Mutating a nanobody against a HigA2-like helix-turn-helix protein

The starting design was a 125-residue nanobody that sat with its CDR2 and CDR3 loops against a largely helical face of the target, a HigA2-like helix-turn-helix domain-containing protein from unclassified Betaproteobacteria. Every structure here was computed, and every verdict on binding came from a prediction rather than a measurement.

Target sequence: MAAKPPSSRLRALLRARITRRIDELHLNRADAAEELGFTASQLTRLRADEDIFSLDRLVEAASAIGLAVRMTATRPYG

Starting nanobody: DVQLVESGGGLVQPGGSLRLSCAASGRTVSSYAMGWFRQAPGKEREFVVAITRNGITQDAVSLEGRFTISRDNAKNTVYLQINSLRPEDTAVYYCASAVRGGGAGVDLPGKYAYWGQGTLVTVSS

Here is the predicted structure of the unmutated complex.
């Protein structure tokens, strides 16, 4: 059985949150790309939810537009 | 020629507040990312807070939101509001202007082309 990369879910959550933040900020396409440090193509692929960005890159992008990324690890209940 | 001149530093009491100013010439503060850094004796320069061309801000998480950046475009000036001052906030505070307007890497000193000479903040113990 093939396993997903370990950070796959985290990267997907970050892509979605970054996309939502761009919308919250009402940034046009050029301004969003500039703020994130993305090319126009990278912004298009981000908004298309393509899995082409490393976890490090997504954390950097999130910070660039004012998100604070926190990660917790807890023991499950039960 | 781009010049950044910080002012407003001085001796303050713990728990107090202080506002630093950074007057810029030779460059429009609203066109570039602008940042505040600080350096305590014997330590490396530390990121405090930045504001991008589009008004998006980042602050160092370790500073717990006590530091707020703002700008006045008409005066071409950037401000640092420091609240709930602690003795560990004692440092020389530097204003800096980035090479670009966006938020990528604004916590990194290497992204900044111009630096002020700094203003000293001393919080009494």

Numbering runs sequentially along each chain, with no antibody scheme. In CDR2, Thr52 and Asn54 hydrogen-bonded to target Glu35, and Arg53 formed salt bridges with target Asp31 and Glu34. Binder Ile56 lay against target Leu25, Leu27, Glu35 and Ile65, while binder Gln58 hydrogen-bonded to the backbone of target Ser63. From CDR3, Gly103 and Ala104 met target Glu35 backbone to backbone.

The first mutant had serine in place of Thr52, tyrosine in place of Arg53, histidine in place of Asn54 and valine in place of Gly103. It was predicted to impair binding severely. All four original residues had held the target's acidic stretch from Asp31 to Glu35. The mutant could not be placed reliably, so its contacts offered no explanation.

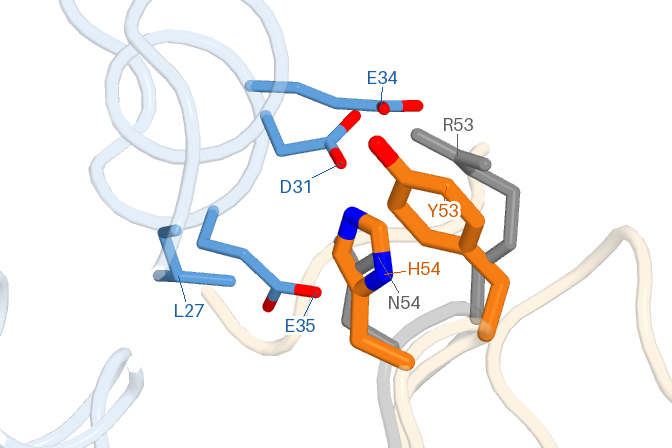
Histidine in place of Asn54 and tyrosine in place of Arg53, overlaid on the earlier pose, with old side chains gray, new ones orange, and target Leu27, Asp31, Glu34 and Glu35 blue. The close-ups each come from a single predicted structure, whose polar contacts are dashed; only those that persist from model to model count as bonds in the text.

Next came tyrosine in place of Arg53, lysine in place of Asn54, arginine in place of Gln58 and arginine in place of Gly101. This set was predicted to improve binding greatly, and it replaced the start as the reference, the design on which further mutants were built and judged. Tyr53 gave up the salt bridges but hydrogen-bonded to target Asp31 and lay across Asp31, Glu34 and Glu35. Lys54 traded hydrogen bonds with target Glu35 for a salt bridge to Asp31, and Arg58 kept the contacts with target Ser63. Where glycine had only grazed the surface, Arg101 rested on target Glu34, and both it and binder Gly102 gained backbone hydrogen bonds to that residue. Broader coverage of the acidic helix and added positive charge probably helped, though no mutation was isolated.

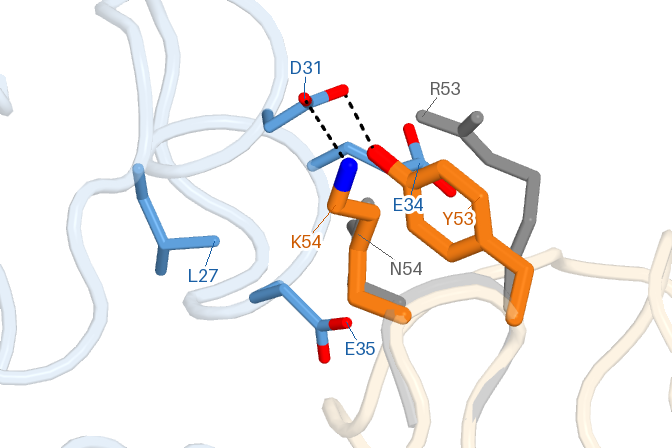
Lysine in place of Asn54 and tyrosine in place of Arg53, beside target Leu27, Asp31, Glu34 and Glu35.

Phenylalanine in place of both Thr52 and Tyr53, with serine in place of Thr57, was predicted to impair binding sharply. The phenylalanines lacked the hydroxyls suited to the old hydrogen bonds with target Glu35 and Asp31, whereas Thr57 had merely brushed target Gly66. Without a dependable pose, blaming those lost bonds remained a guess.

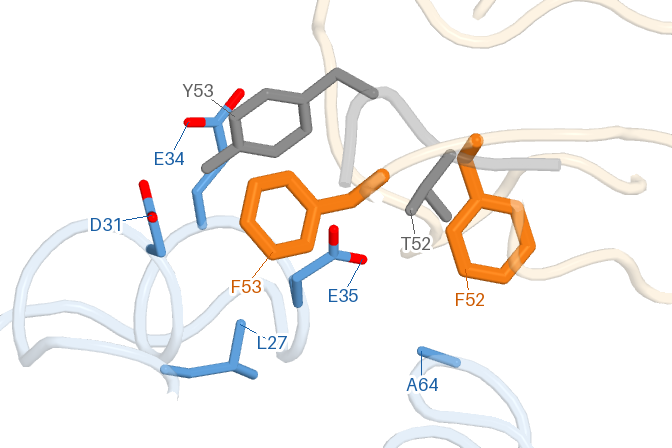
Phenylalanine in place of Tyr53 and Thr52, near target Leu27, Asp31, Glu34, Glu35 and Ala64.

Serine in place of Thr52, glutamine in place of Arg58 and serine in place of Asp107 were together predicted to improve binding, and this mutant became the reference. Ser52 kept the hydrogen bond to target Glu35 without threonine's packing. The restored Gln58 lay against target Ser63 and Ala64 but lacked arginine's hydrogen bond, and binder Gly103 lost its bond to the Glu35 backbone while staying bonded to that residue. Position 107 had no lasting contact before or after. These contacts did not explain the gain, although removing an aspartate may have eased repulsion from the acidic site.

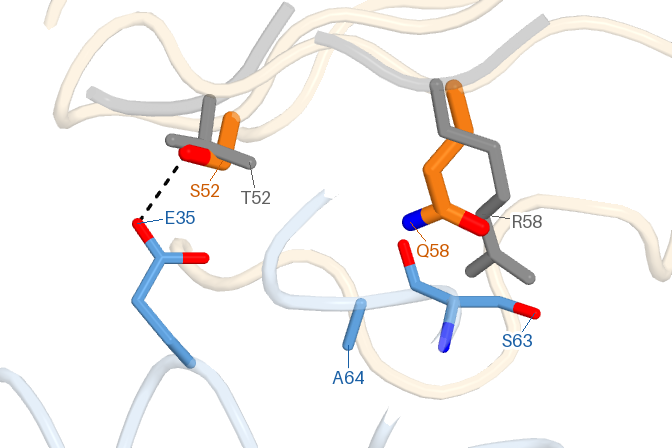
Glutamine in place of Arg58 and serine in place of Thr52, with target Glu35, Ser63 and Ala64.

Another mutant combined tyrosine in place of Lys54, glutamate in place of Arg100 and valine in place of Gly103, and was predicted to impair binding greatly. In the reference, Lys54 paired with target Asp31, Arg100 paired with target Glu34, and the Gly103 backbone bonded to target Glu35. No trustworthy pose emerged, but losing two positive charges and adding a negative one plausibly suited this surface poorly.

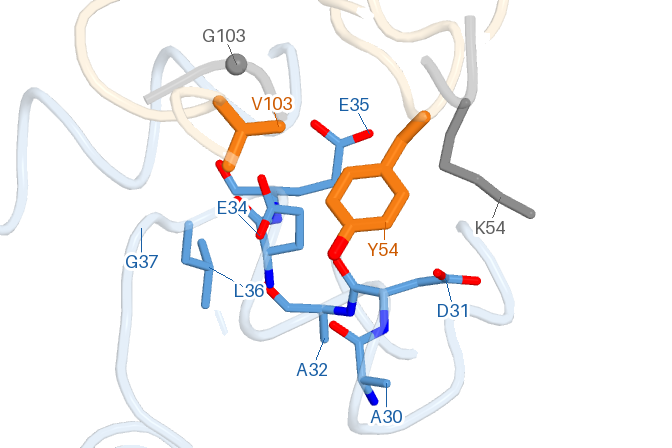
Tyrosine in place of Lys54 and valine in place of Gly103, overlaid on the earlier pose near target Asp31, Glu34, Glu35 and Leu36.

Aspartate in place of Ser52, isoleucine in place of Thr57, leucine in place of Ala104 and aspartate in place of Gly105 followed. The prediction was a heavy impairment of binding. Ser52 and the Ala104 backbone had bonded to target Glu35, and the Gly105 backbone to target Glu60. Each new aspartate would therefore have faced a carboxylate, a likely source of repulsion, though the mutant's placement was uncertain.

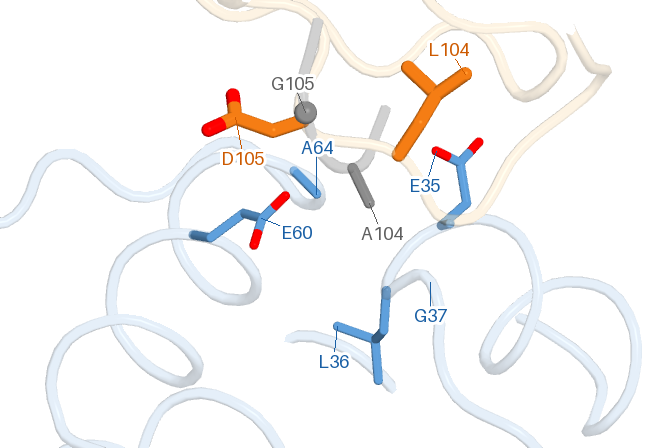
Leucine in place of Ala104 and aspartate in place of Gly105, overlaid on the earlier pose near target Glu35, Leu36 and Glu60.

Putting arginine in place of Tyr53, leucine in place of Lys54 and glutamate in place of Arg100 was predicted to impair binding. Arg53 recovered its salt bridges to target Asp31 and Glu34, but Leu54 neither paired with Asp31 nor reached target Leu27, and Glu100 let go of Glu34. Binder Arg101 and Gly102 also lost their backbone bonds to Glu34. The regained bridges apparently did not cover these losses.

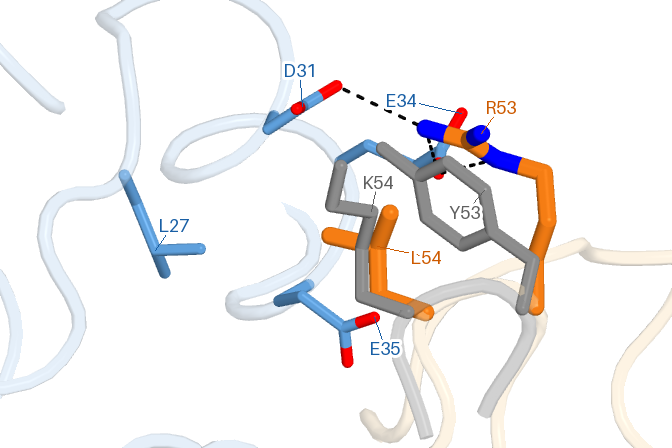
Leucine in place of Lys54 and arginine in place of Tyr53, beside target Leu27, Asp31, Glu34 and Glu35.

With isoleucine in place of Lys54 and phenylalanine in place of both Ile56 and Ala104, predicted binding was strongly impaired. Ile54 touched only target Glu35, having lost Leu27 and the Asp31 salt bridge, while Phe56 kept the same neighbours as isoleucine. Phe104 reached target Leu36, Gly37, Arg57 and Glu60 but gave up the backbone bond to Glu35. The added packing seemed a poor exchange for those polar contacts.

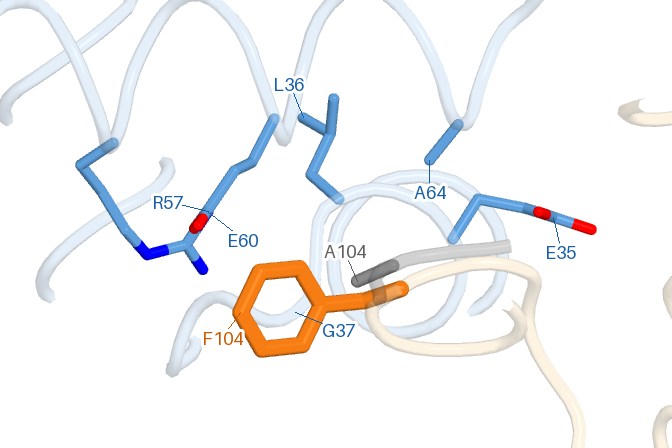
Phenylalanine in place of Ala104, among target Glu35, Leu36, Gly37, Arg57, Glu60 and Ala64.

A mutant confined to CDR3 had leucine in place of Arg100, threonine in place of Arg101, serine in place of Gly102 and leucine in place of Gly103. It was predicted to impair binding severely. This segment had held target Glu34 and Glu35 through a salt bridge and backbone hydrogen bonds. Its charge and glycine flexibility may both have mattered, but there was no reliable model of the new contacts.

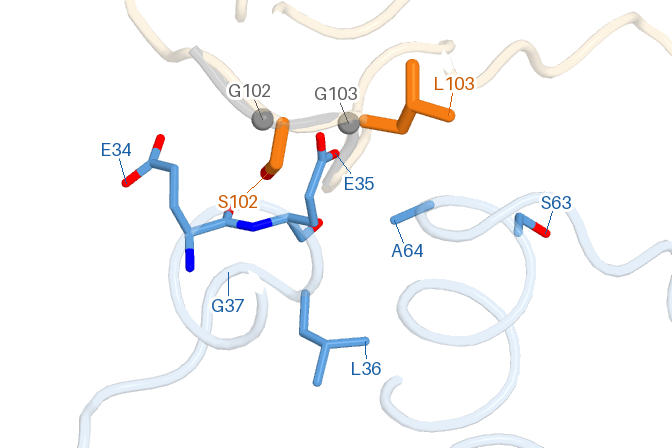
Leucine in place of Gly103 and serine in place of Gly102, overlaid on the earlier pose near target Glu34, Glu35, Leu36 and Gly37.

In CDR2, threonine in place of Tyr53, phenylalanine in place of Thr57 and asparagine in place of Gln58 were predicted to impair binding by a wide margin. Threonine probably could not span target Asp31, Glu34 and Glu35 as the ring had. The pose was unresolved, however, and the mutations near target Ser63 and Gly66 could also have contributed.

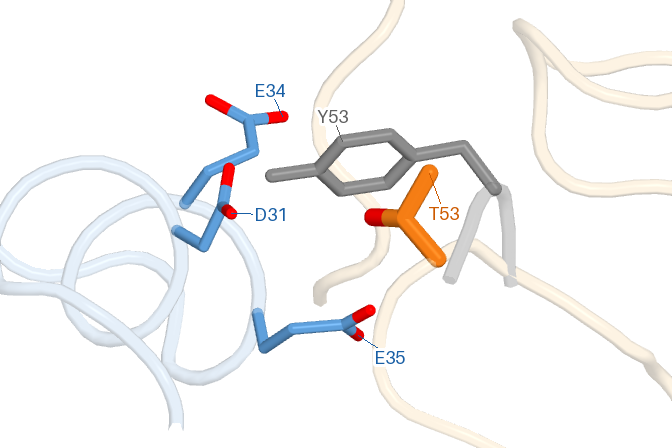
Threonine in place of Tyr53, overlaid on the earlier pose beside target Asp31, Glu34 and Glu35.

Then came phenylalanine in place of Tyr53, lysine in place of Ile56 and proline in place of Ala104, which were predicted to impair binding greatly. No convincing pose was found, and each mutation was suspect. Phenylalanine had no hydroxyl to offer target Asp31, lysine brought charge toward the hydrophobic target Leu25 and Ile65, and proline lacked an amide hydrogen where the backbone had bonded to target Glu35.

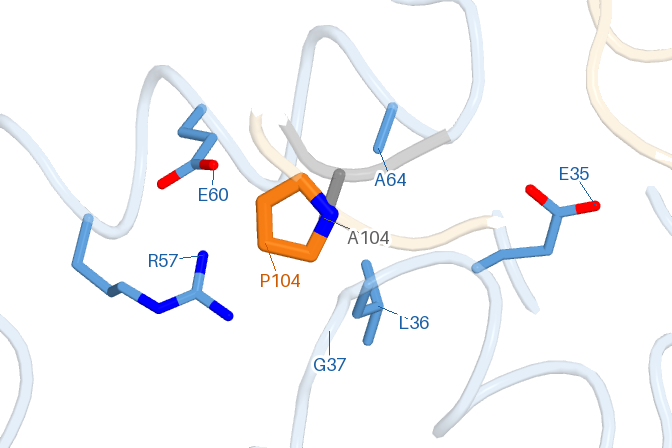
Proline in place of Ala104, overlaid on the earlier pose near target Glu35, Leu36, Gly37 and Glu60.

For arginine in place of Tyr53, glycine in place of Arg101 and isoleucine in place of Val106, the predicted impairment was large. Arg53 bridged to target Asp31 and Glu34, but Gly101 hardly reached Glu34, and binder Arg100 and Gly102 lost their bonds to it. Position 106 had no stable contact either way. Since this mutant restored the starting residues at 53 and 101, it suggested that Tyr53, Arg101 or both supported the hold of CDR3 on Glu34.

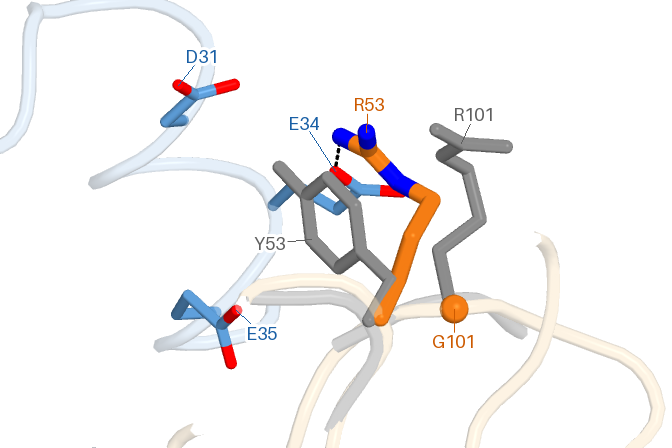
Arginine in place of Tyr53 and glycine in place of Arg101, with target Asp31, Glu34 and Glu35.

Threonine in place of Ser52, arginine in place of Tyr53, glutamate in place of Arg100 and glycine in place of Arg101 were predicted to impair binding sharply. Thr52 regained its packing against target Glu35 and Arg53 its salt bridges, yet binder positions 100 to 102 all lost their bonds to target Glu34. Contacts restored in CDR2 again seemed unable to compensate.

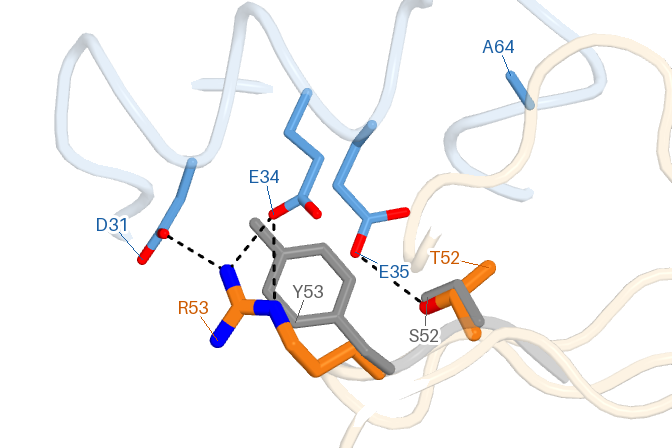
Arginine in place of Tyr53 and threonine in place of Ser52, near target Asp31, Glu34, Glu35 and Ala64.

The next mutant carried arginine in place of Tyr53, leucine in place of Lys54, proline in place of Arg100 and isoleucine in place of Ala104. Binding was predicted to be severely impaired. Arg53 made its usual salt bridges, and Ile104 settled against target Leu36, Glu60 and Ala64. But the bridges from binder positions 54 and 100 disappeared, as did the backbone bonds from 101, 102, 104 and 105. Proline or the bulkier isoleucine may have shifted the loop.

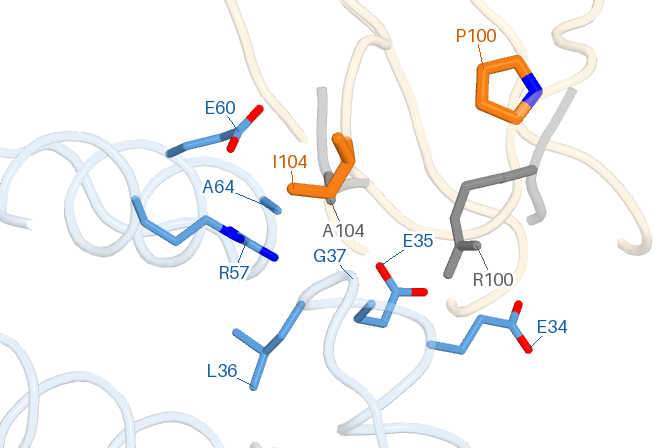
Isoleucine in place of Ala104 and proline in place of Arg100, with target Glu34, Glu35, Leu36, Glu60 and Ala64.

Combining arginine in place of Tyr53, asparagine in place of Gln58, proline in place of Arg100 and glycine in place of Arg101 was predicted to impair binding heavily. Arg53 bridged only to target Glu34, which lost its bonds to binder positions 100 to 102. Asn58 hydrogen-bonded to the backbone of target Ser63, and binder Val61 picked up target Ala68 and Arg70, but these peripheral gains apparently counted for less.

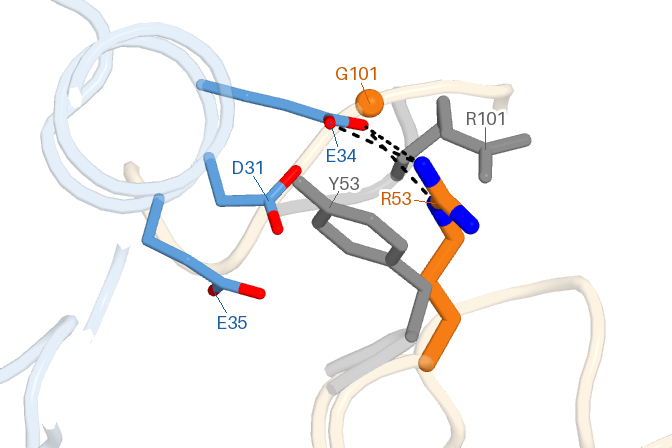
Arginine in place of Tyr53 and glycine in place of Arg101, beside target Asp31, Glu34 and Glu35.

Leucine in place of both Lys54 and Gln58, with glycine in place of Lys111, was predicted to impair binding. Leu58 kept the packing against target Ser63 and Ala64, and position 111 had no persistent contact in either form. Leu54 lost target Leu27 and the Asp31 salt bridge, the likeliest cost, although binder Gly105 also lost its bond to target Glu60.

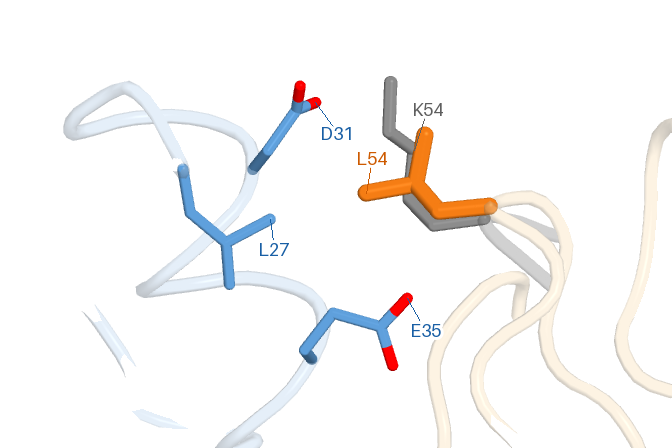
Leucine in place of Lys54, near target Leu27, Asp31 and Glu35.

A mutant with leucine in place of Tyr53, aspartate in place of Gln58 and serine in place of Arg100 was predicted to impair binding greatly. It removed the side chains bonded to target Asp31 and Glu34 and made the binder more negative against an acidic site. That was a plausible cause, but the pose was too uncertain to confirm it.

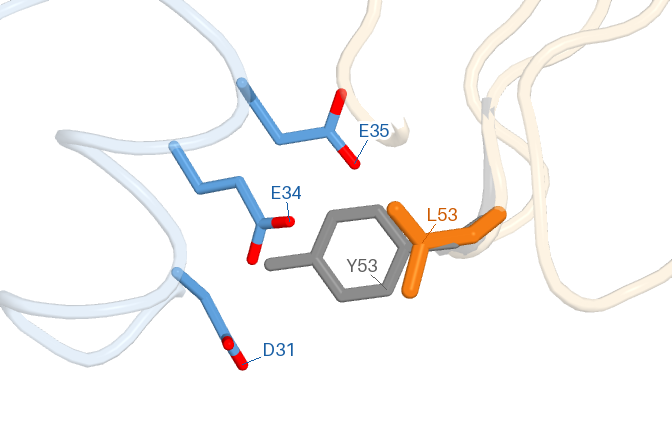
Leucine in place of Tyr53, overlaid on the earlier pose beside target Asp31, Glu34 and Glu35.

The best design overall was the fourth mutant. Relative to the start, it carried serine in place of Thr52, tyrosine in place of Arg53, lysine in place of Asn54, arginine in place of Gly101 and serine in place of Asp107. Together these were predicted to improve binding greatly, and the interface was modelled with confidence.

Final nanobody: DVQLVESGGGLVQPGGSLRLSCAASGRTVSSYAMGWFRQAPGKEREFVVAISYKGITQDAVSLEGRFTISRDNAKNTVYLQINSLRPEDTAVYYCASAVRRGGAGVSLPGKYAYWGQGTLVTVSS

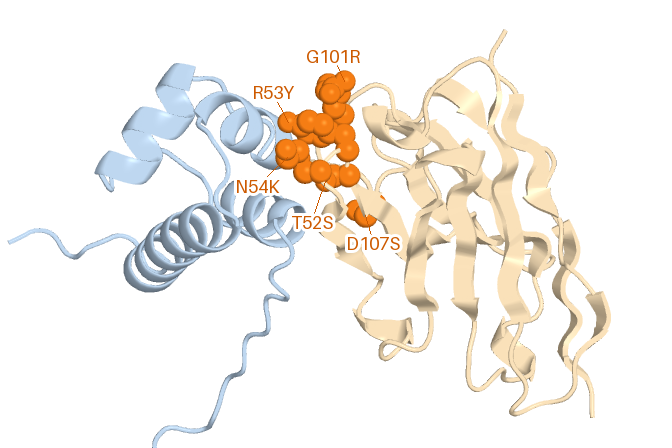
The whole final complex, with the target pale blue, the binder pale orange and side chains that differ from the start as orange spheres.

The predictions favored a binder that covered target Asp31, Glu34 and Glu35 with both loops, though mutations always came in groups and each preference is an inference. In CDR2, that meant a small hydroxyl side chain at 52 for Glu35, tyrosine at 53 to lie along the helix and bond to Asp31, and lysine at 54 to pair with Asp31. Hydrophobic Ile56 covered target Leu25 and Ile65, and neutral Gln58 sat against target Ser63 and Ala64. In CDR3, the predictions favored arginines at 100 and 101 against target Glu34, followed by small residues at 102 to 105 whose backbone could bond to target Glu34, Glu35 and Glu60. They disfavored new acidic side chains at the interface, hydrophobic replacements for Lys54, a return to arginine at 53, and bulk or proline in that run of small residues, even where a larger side chain touched more of the target.